# Tuning a nanobody against a cytochrome P460 protein

The target was the cytochrome P460 domain-containing protein from Sandaracinus amylolyticus.

Target sequence: MRRSSLLLAALVLVGCPGPEPAAPVFPADYASTFVEVRDCRRSPEHELAFIRVLASPDAAGVYTSRTGTFPVGAVILKEEHASEGCDDPIGWTAMRREDGDAWRWQDVAPDRVVIEDGAIARCAACHARCVAPDQGFEQTCAEP

Starting nanobody, numbered sequentially rather than by an antibody scheme: EVQLVESGGGLVQAGGSLRLSCVASGITISDRFLAWYRQPPGNERDWVATIYKDKIKYADSVKGRFTVSRDNAKNTLYLQMNSLEPEDTATYYCWDRYAHIWGQGTLVTVSS

Structure prediction before any mutation:
Amino acid sequence: MRRSSLLLAALVLVGCPGPEPAAPVFPADYASTFVEVRDCRRSPEHELAFIRVLASPDAAGVYTSRTGTFPVGAVILKEEHASEGCDDPIGWTAMRREDGDAWRWQDVAPDRVVIEDGAIARCAACHARCVAPDQGFEQTCAEP
Amino acid sequence: EVQLVESGGGLVQAGGSLRLSCVASGITISDRFLAWYRQPPGNERDWVATIYKDKIKYADSVKGRFTVSRDNAKNTLYLQMNSLEPEDTATYYCWDRYAHIWGQGTLVTVSS
């Protein structure tokens, strides 16, 4: 009994590697290249306790003025902390502006491994209520 | 259905020890971002410790007294609490960052 056809089926399985893991939408040197748009405060989402918000340079003015629109590629970054000093991050959540007034969401571990990426329903559902004038701006919920 | 169930709470005298367990079902806890929080009576929930892969961080108030570990074979996160003080009285919760869920909590009461 020959097993050559089973080896060809195995080769097909090996020849299709999965997609590359997502990279963070924010650079490793964001602490010096992004603009702090909200200082360290206790989050309304109590499980994280304390959040500092930064924005890419092209987003910072829009974020702080709460007017206009975020340009495609703009990044809003929540730096997440367990304590009120905001000096030792336990991770990040990020949103990047995409074409068509869409957001790409990320949940990122402290070693910059992307845990969730894309059109994350949980993120989008909570942030959908954060619209001007009453409850935020362009799906950003935290006030400057 | 994803669940976290804490256990091991109870009444203990100051200076005593207690080990809390958090048993997970519907998820596998290996290499996950897990945490212990506590809620003192009448106060907000406070961070106690996190574990992510081989890295563990502790709140200053518990360093040297509390130890986090996990047993992947039992799908269980542990909190070993030593040298307990009355200020450690709280409901203790485990949390899984990936599933975004909390357990129901287990009450620890430290009497003087």

All structures and outcomes here are computed predictions that have not been checked by experiment.

## Around target Pro110 and Asp111

The first mutant swapped the binder's Phe33 to Leu in CDR1, and its predicted interface was better than the starting one. Phe33 had rested against target Pro110, whereas leucine reached both Pro110 and Ile90, suggesting that a branched side chain fitted this hydrophobic patch better than a flat ring. Elsewhere, binder Trp95 gained a hydrogen bond to target Glu47 as binder Tyr37 lost one. Leu33 was kept.

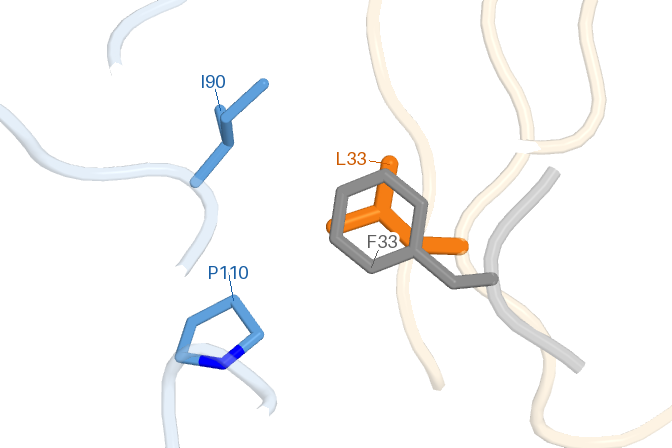
Phe33 to Leu beside target Ile90 and Pro110, with the old side chain gray, the new one orange and target residues blue. These views use one predicted model apiece and draw its polar contacts as dashes; a bond that most other predictions lack is treated as absent in the text.

Tyr52 to Leu with Lys57 to His, both in CDR2, made for a much worse predicted binder than the best design so far. Tyr52 had covered target Ala109, Pro110 and Asp111 and hydrogen-bonded to the aspartate, but leucine touched only Pro110. His57 replaced a salt bridge to target Asp88 with a hydrogen bond. Either loss could have mattered, and neither swap was kept.

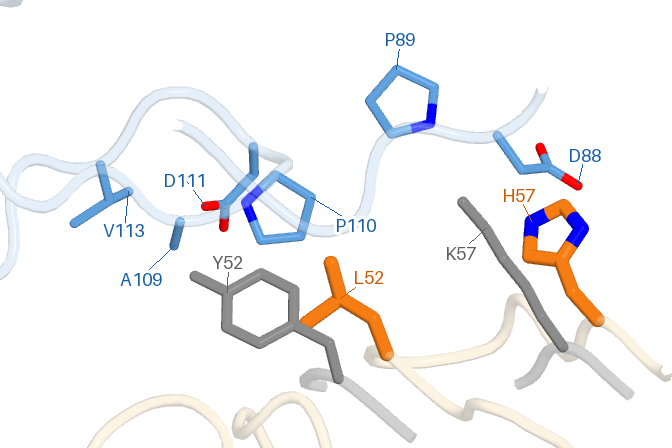
Tyr52 to Leu and Lys57 to His near target Asp88, Pro110 and Asp111.

For Tyr52 to Ala plus Tyr98 to Phe in CDR3, the model estimated sharply diminished binding. It could not place this mutant reliably, so there were no new contacts to read. Phenylalanine retains the ring that had lain against target Ile115, while alanine gives up both ring and hydroxyl, making position 52 the likelier cause.

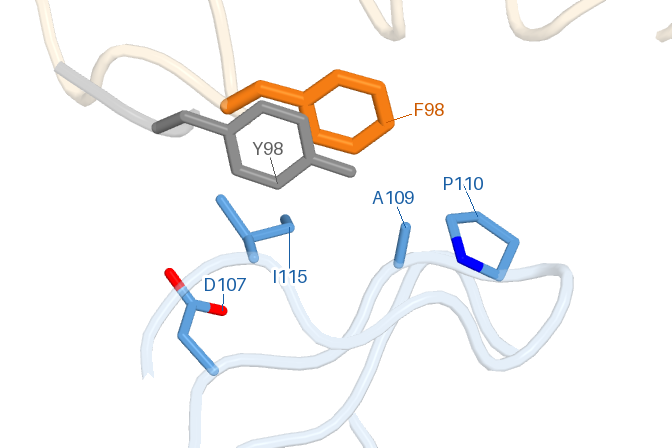
Tyr98 to Phe near target Ala109 and Ile115.

## CDR3 and target Glu47, Glu80 and Asp107

With Leu33 to Val and His100 to Arg, the binder was predicted to bind less readily. The shorter valine kept target Pro110 but lost Ile90. Arg100 gained a salt bridge to target Glu80, but gave up histidine's hydrogen bonds to target Glu47 and Arg122 and put a positive charge beside that arginine. Framework contacts with target Arg42 also went, so the blame could not be assigned to one swap.

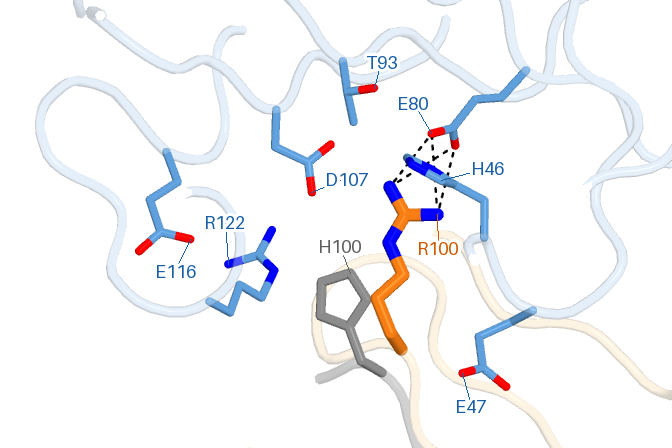
His100 to Arg among target Glu47, Glu80 and Arg122.

The mutant combining Thr50 to Ile, Arg97 to Asn and Tyr98 to Ile showed a large loss in computed affinity and had no dependable binding geometry. Thr50 in CDR2 had only grazed the target, and Tyr98 had leaned on target Ile115. Arg97, however, had formed salt bridges to target Glu80 and Asp107 and a hydrogen bond to the backbone of target Trp92. A short, neutral asparagine probably could not replace that network.

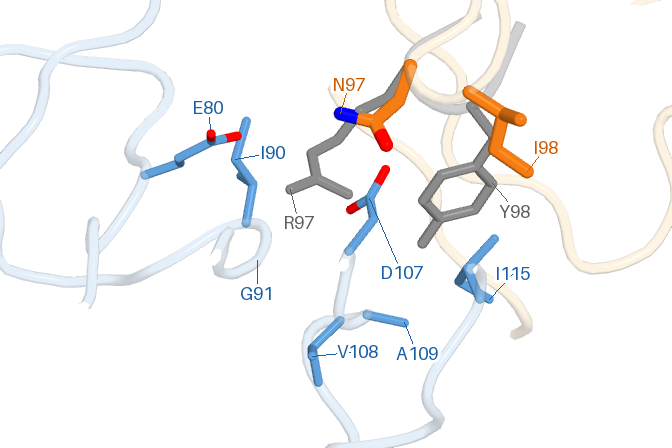
Arg97 to Asn and Tyr98 to Ile, laid onto the earlier design's pose near target Glu80, Asp107 and Ile115.

Once Arg97 to Asn was paired with His100 to Thr, binding was expected to fall steeply. Again the model found no convincing arrangement. The pair removed the charge facing target Glu80 and Asp107 along with the ring spanning target Glu47 and Arg122, which plausibly left CDR3 with little to hold.

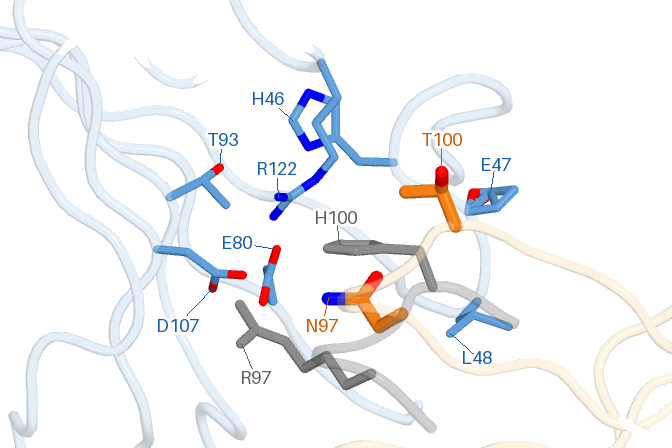
Arg97 to Asn and His100 to Thr near target Glu47, Glu80, Asp107 and Arg122.

The predicted interface for Arg97 to His with Tyr98 to His was worse than that of the best design so far, still the Leu33 single mutant. His98 stayed against target Ile115, but His97 managed only a hydrogen bond to target Asp107. Histidine is shorter than arginine and mostly uncharged, which would explain the missing salt bridges. Binder Leu33 and Trp95 also lost their packing against target Ile90.

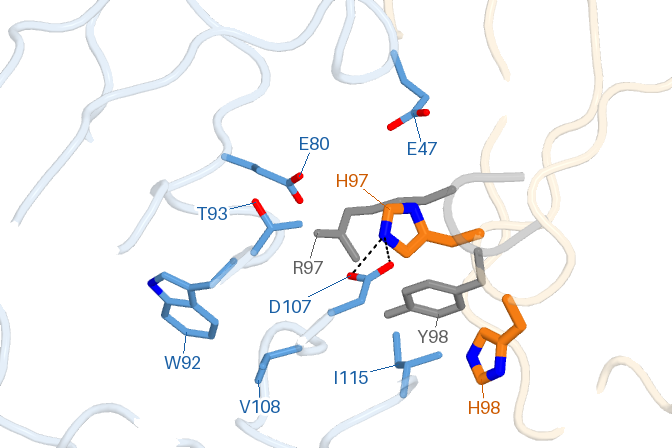
Arg97 to His and Tyr98 to His near target Glu80, Asp107 and Ile115.

Tyr98 to Gln together with His100 to Arg made for a better binder in the model. Gln98 still lay against target Ile115, so that contact did not need a ring. Arg100 now formed salt bridges to target Glu47, Glu80 and Asp107, which may have outweighed repulsion from target Arg122. The same arginine had bridged only Glu80 in the earlier Val33 mutant, so its value seemed to depend on its neighbors. Both swaps were carried forward.

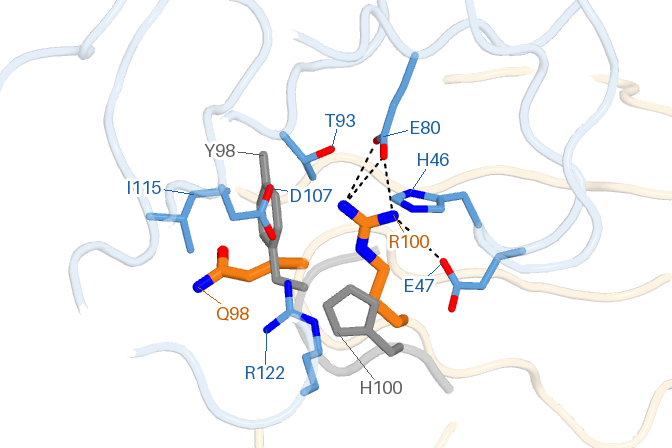
Tyr98 to Gln and His100 to Arg among target Glu47, Glu80, Asp107 and Ile115.

The model estimated that Leu33 to Glu, Arg97 to Thr and Arg100 to Leu together greatly diminished binding, and it gave no trustworthy complex. Both arginines facing the target's acidic cluster were gone, and a carboxylate replaced the leucine that had met target Ile90 and Pro110. Any of these could have contributed.

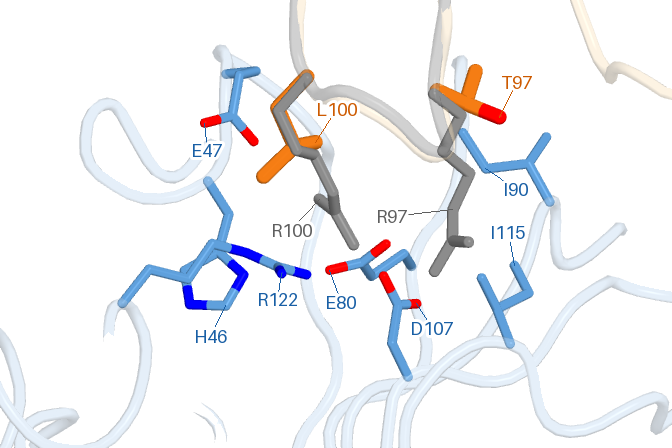
Arg97 to Thr and Arg100 to Leu, laid onto the earlier design's pose near target Glu47, Glu80 and Asp107.

## The target's Asp88, Glu47 and Asp111 loops

Given Lys57 to Tyr and Ala99 to Lys, the binder was predicted to bind far less readily. Lys57's salt bridge to target Asp88 disappeared, and tyrosine only brushed that residue. Position 99 made no steady contact before or after, but nearby Trp95 and Arg97 lost their packing against target Ile90, so the new lysine may have disturbed CDR3 indirectly.

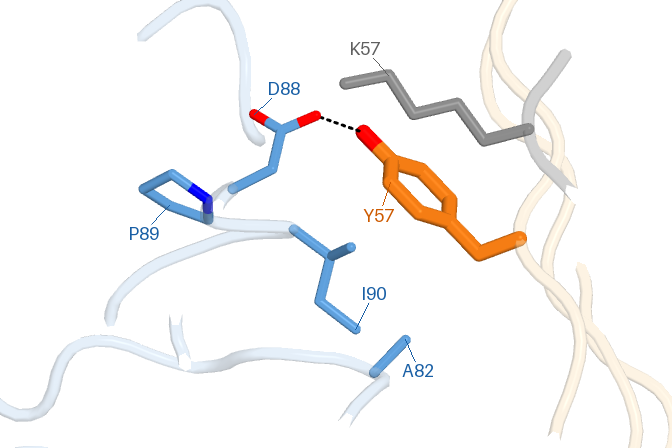
Lys57 to Tyr near target Ala82 and Asp88.

Arg100 to Tyr, tried alone, produced a large loss in predicted affinity. The ring settled against target His46 and Glu47, but the salt bridges to target Glu47, Glu80 and Asp107 were gone. As an isolated swap, it was good evidence that positive charge here was worth more than aromatic packing, even with target Arg122 close by.

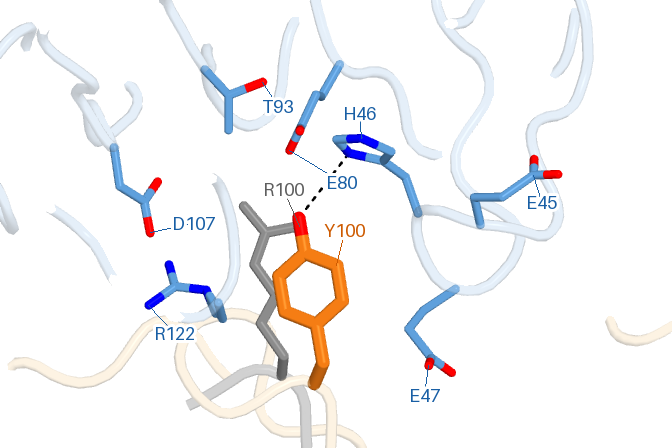
Arg100 to Tyr among target His46, Glu47, Glu80 and Asp107.

With Tyr52 to Asp and Trp95 to Arg, binding was expected to drop far below that of the best design so far, and the binder's placement became uncertain. Aspartate would bring a negative charge toward target Asp111, while arginine would remove the broad CDR3 ring that had rested on target Glu47 and Ile90. Their separate effects could not be told apart.

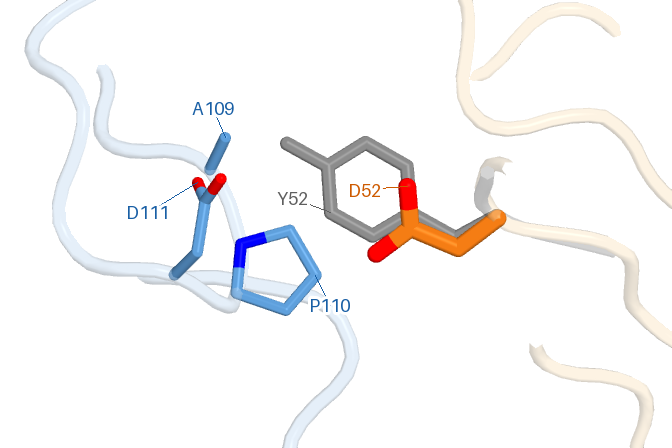
Tyr52 to Asp, laid onto the earlier design's pose beside target Ala109, Pro110 and Asp111.

For Arg32 to His, Leu33 to Val and Lys57 to Tyr, the modelled interface was better than that of the best design so far. This time Tyr57 lay against target Ala82 and Asp88 and hydrogen-bonded to the aspartate, while Val33 reached both target Ile90 and Pro110. Binder Tyr37 regained target Glu47 and binder Thr50 met target Ala82, although binder Arg45 lost its contacts.

Position 32 in CDR1 had no steady contact in either form, so the contacts did not explain its role. Val33 and Tyr57 had each appeared in a losing mutant, suggesting that this combination seated the binder differently. All three swaps were kept.

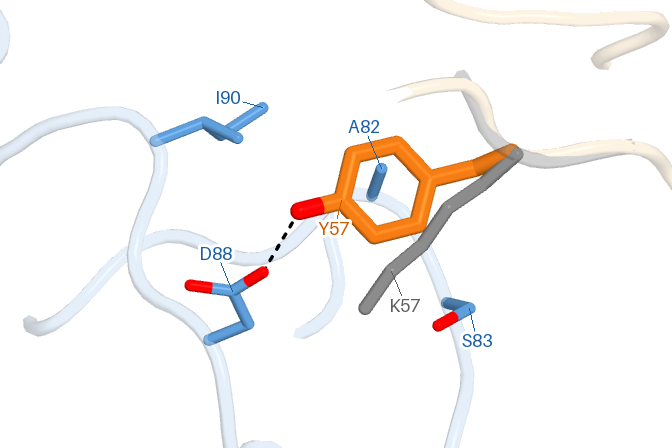
Lys57 to Tyr near target Ala82 and Asp88, with the old binder laid onto the new pose.

Tyr57 to Lys with Trp95 to Tyr made for a worse predicted binder. Lysine restored the salt bridge to target Asp88, Tyr95 still touched target Glu47, and the framework gained contacts with target Arg42. However, binder positions 50 and 57 lost target Ala82, and binder Tyr37 let go of Glu47. The recovered salt bridge apparently did not make up for this, though the smaller ring at 95 may also have counted.

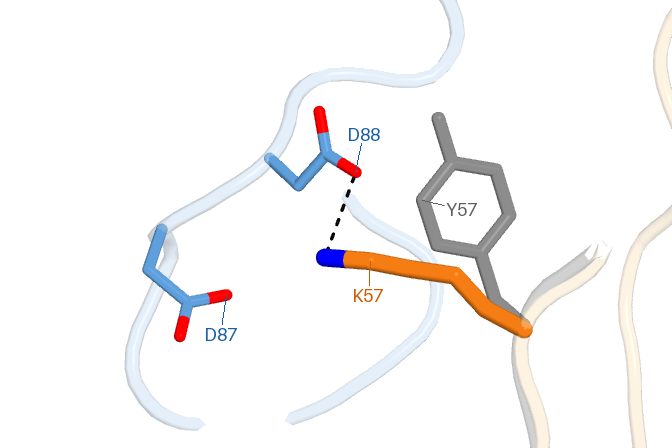
Tyr57 to Lys near target Asp87 and Asp88, with the old binder laid onto the new pose.

Thr50 to Ser, Tyr52 to Leu and Tyr57 to Arg, all in CDR2, diminished binding by the model's estimate. Arg57 formed salt bridges to target Asp87 and Asp88, but neither it nor Ser50 held target Ala82, and Leu52 could not hydrogen-bond to target Asp111. The added charge pairing seemed insufficient to offset those losses.

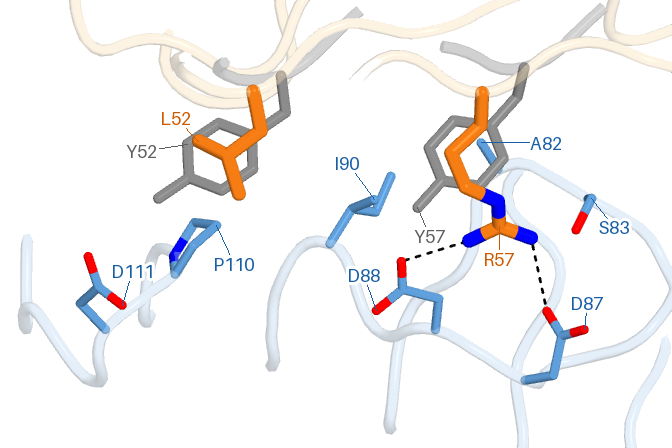
Tyr57 to Arg and Tyr52 to Leu near target Asp87, Asp88, Pro110 and Asp111.

The mutant carrying Lys53 to Arg and Arg100 to Phe showed a large loss in computed affinity and could not be positioned with confidence. Arginine at 53 retained the charge that had paired CDR2 with target Asp111, whereas phenylalanine offered none to the target's acidic cluster. Given the earlier tyrosine result, position 100 was the likelier cause.

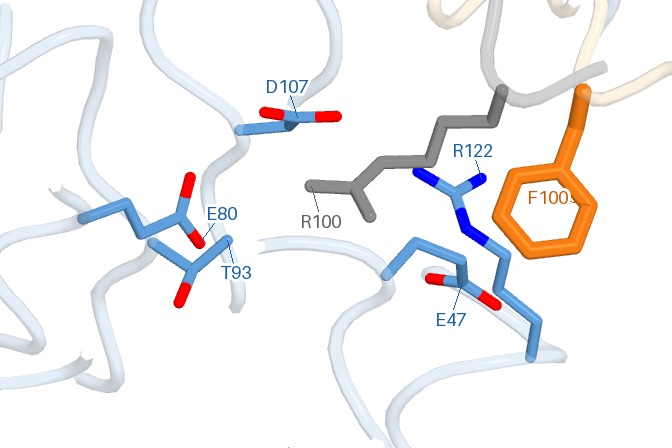
Arg100 to Phe among target Glu47, Glu80, Asp107 and Arg122.

## The whole interface

The best design overall carried Arg32 to His, Phe33 to Val, Lys57 to Tyr, Tyr98 to Gln and His100 to Arg. It was predicted to bind far better than the start, with moderate confidence in the modelled interface.

Final sequence: EVQLVESGGGLVQAGGSLRLSCVASGITISDHVLAWYRQPPGNERDWVATIYKDKIYYADSVKGRFTVSRDNAKNTLYLQMNSLEPEDTATYYCWDRQARIWGQGTLVTVSS

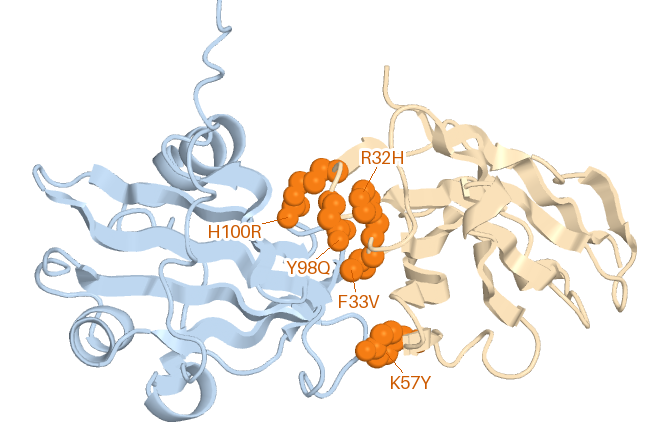
The whole final complex, with the target pale blue, the binder pale orange and side chains that differ from the start as orange spheres.

Above all, the predictions favored long, positive side chains at binder positions 97 and 100, where arginines shared target Glu80 and Asp107 and Arg100 also reached Glu47. Binder Tyr37, Trp95 and Trp102 supplied aromatic packing around that glutamate. At target Pro110 and Asp111, they favored Tyr52, with both a ring and a hydrogen-bonding group, beside the positive Lys53.

The other preferences depended on context: a branched hydrophobic residue at 33 reaching both target Ile90 and Pro110, and tyrosine at 57 when it could span target Ala82 and Asp88. Glutamine sufficed at 98 against target Ile115. The predictions argued against removing the charge from either CDR3 arginine, shrinking Tyr52, or giving up packing at target Ala82 to gain salt bridges on the Asp88 loop.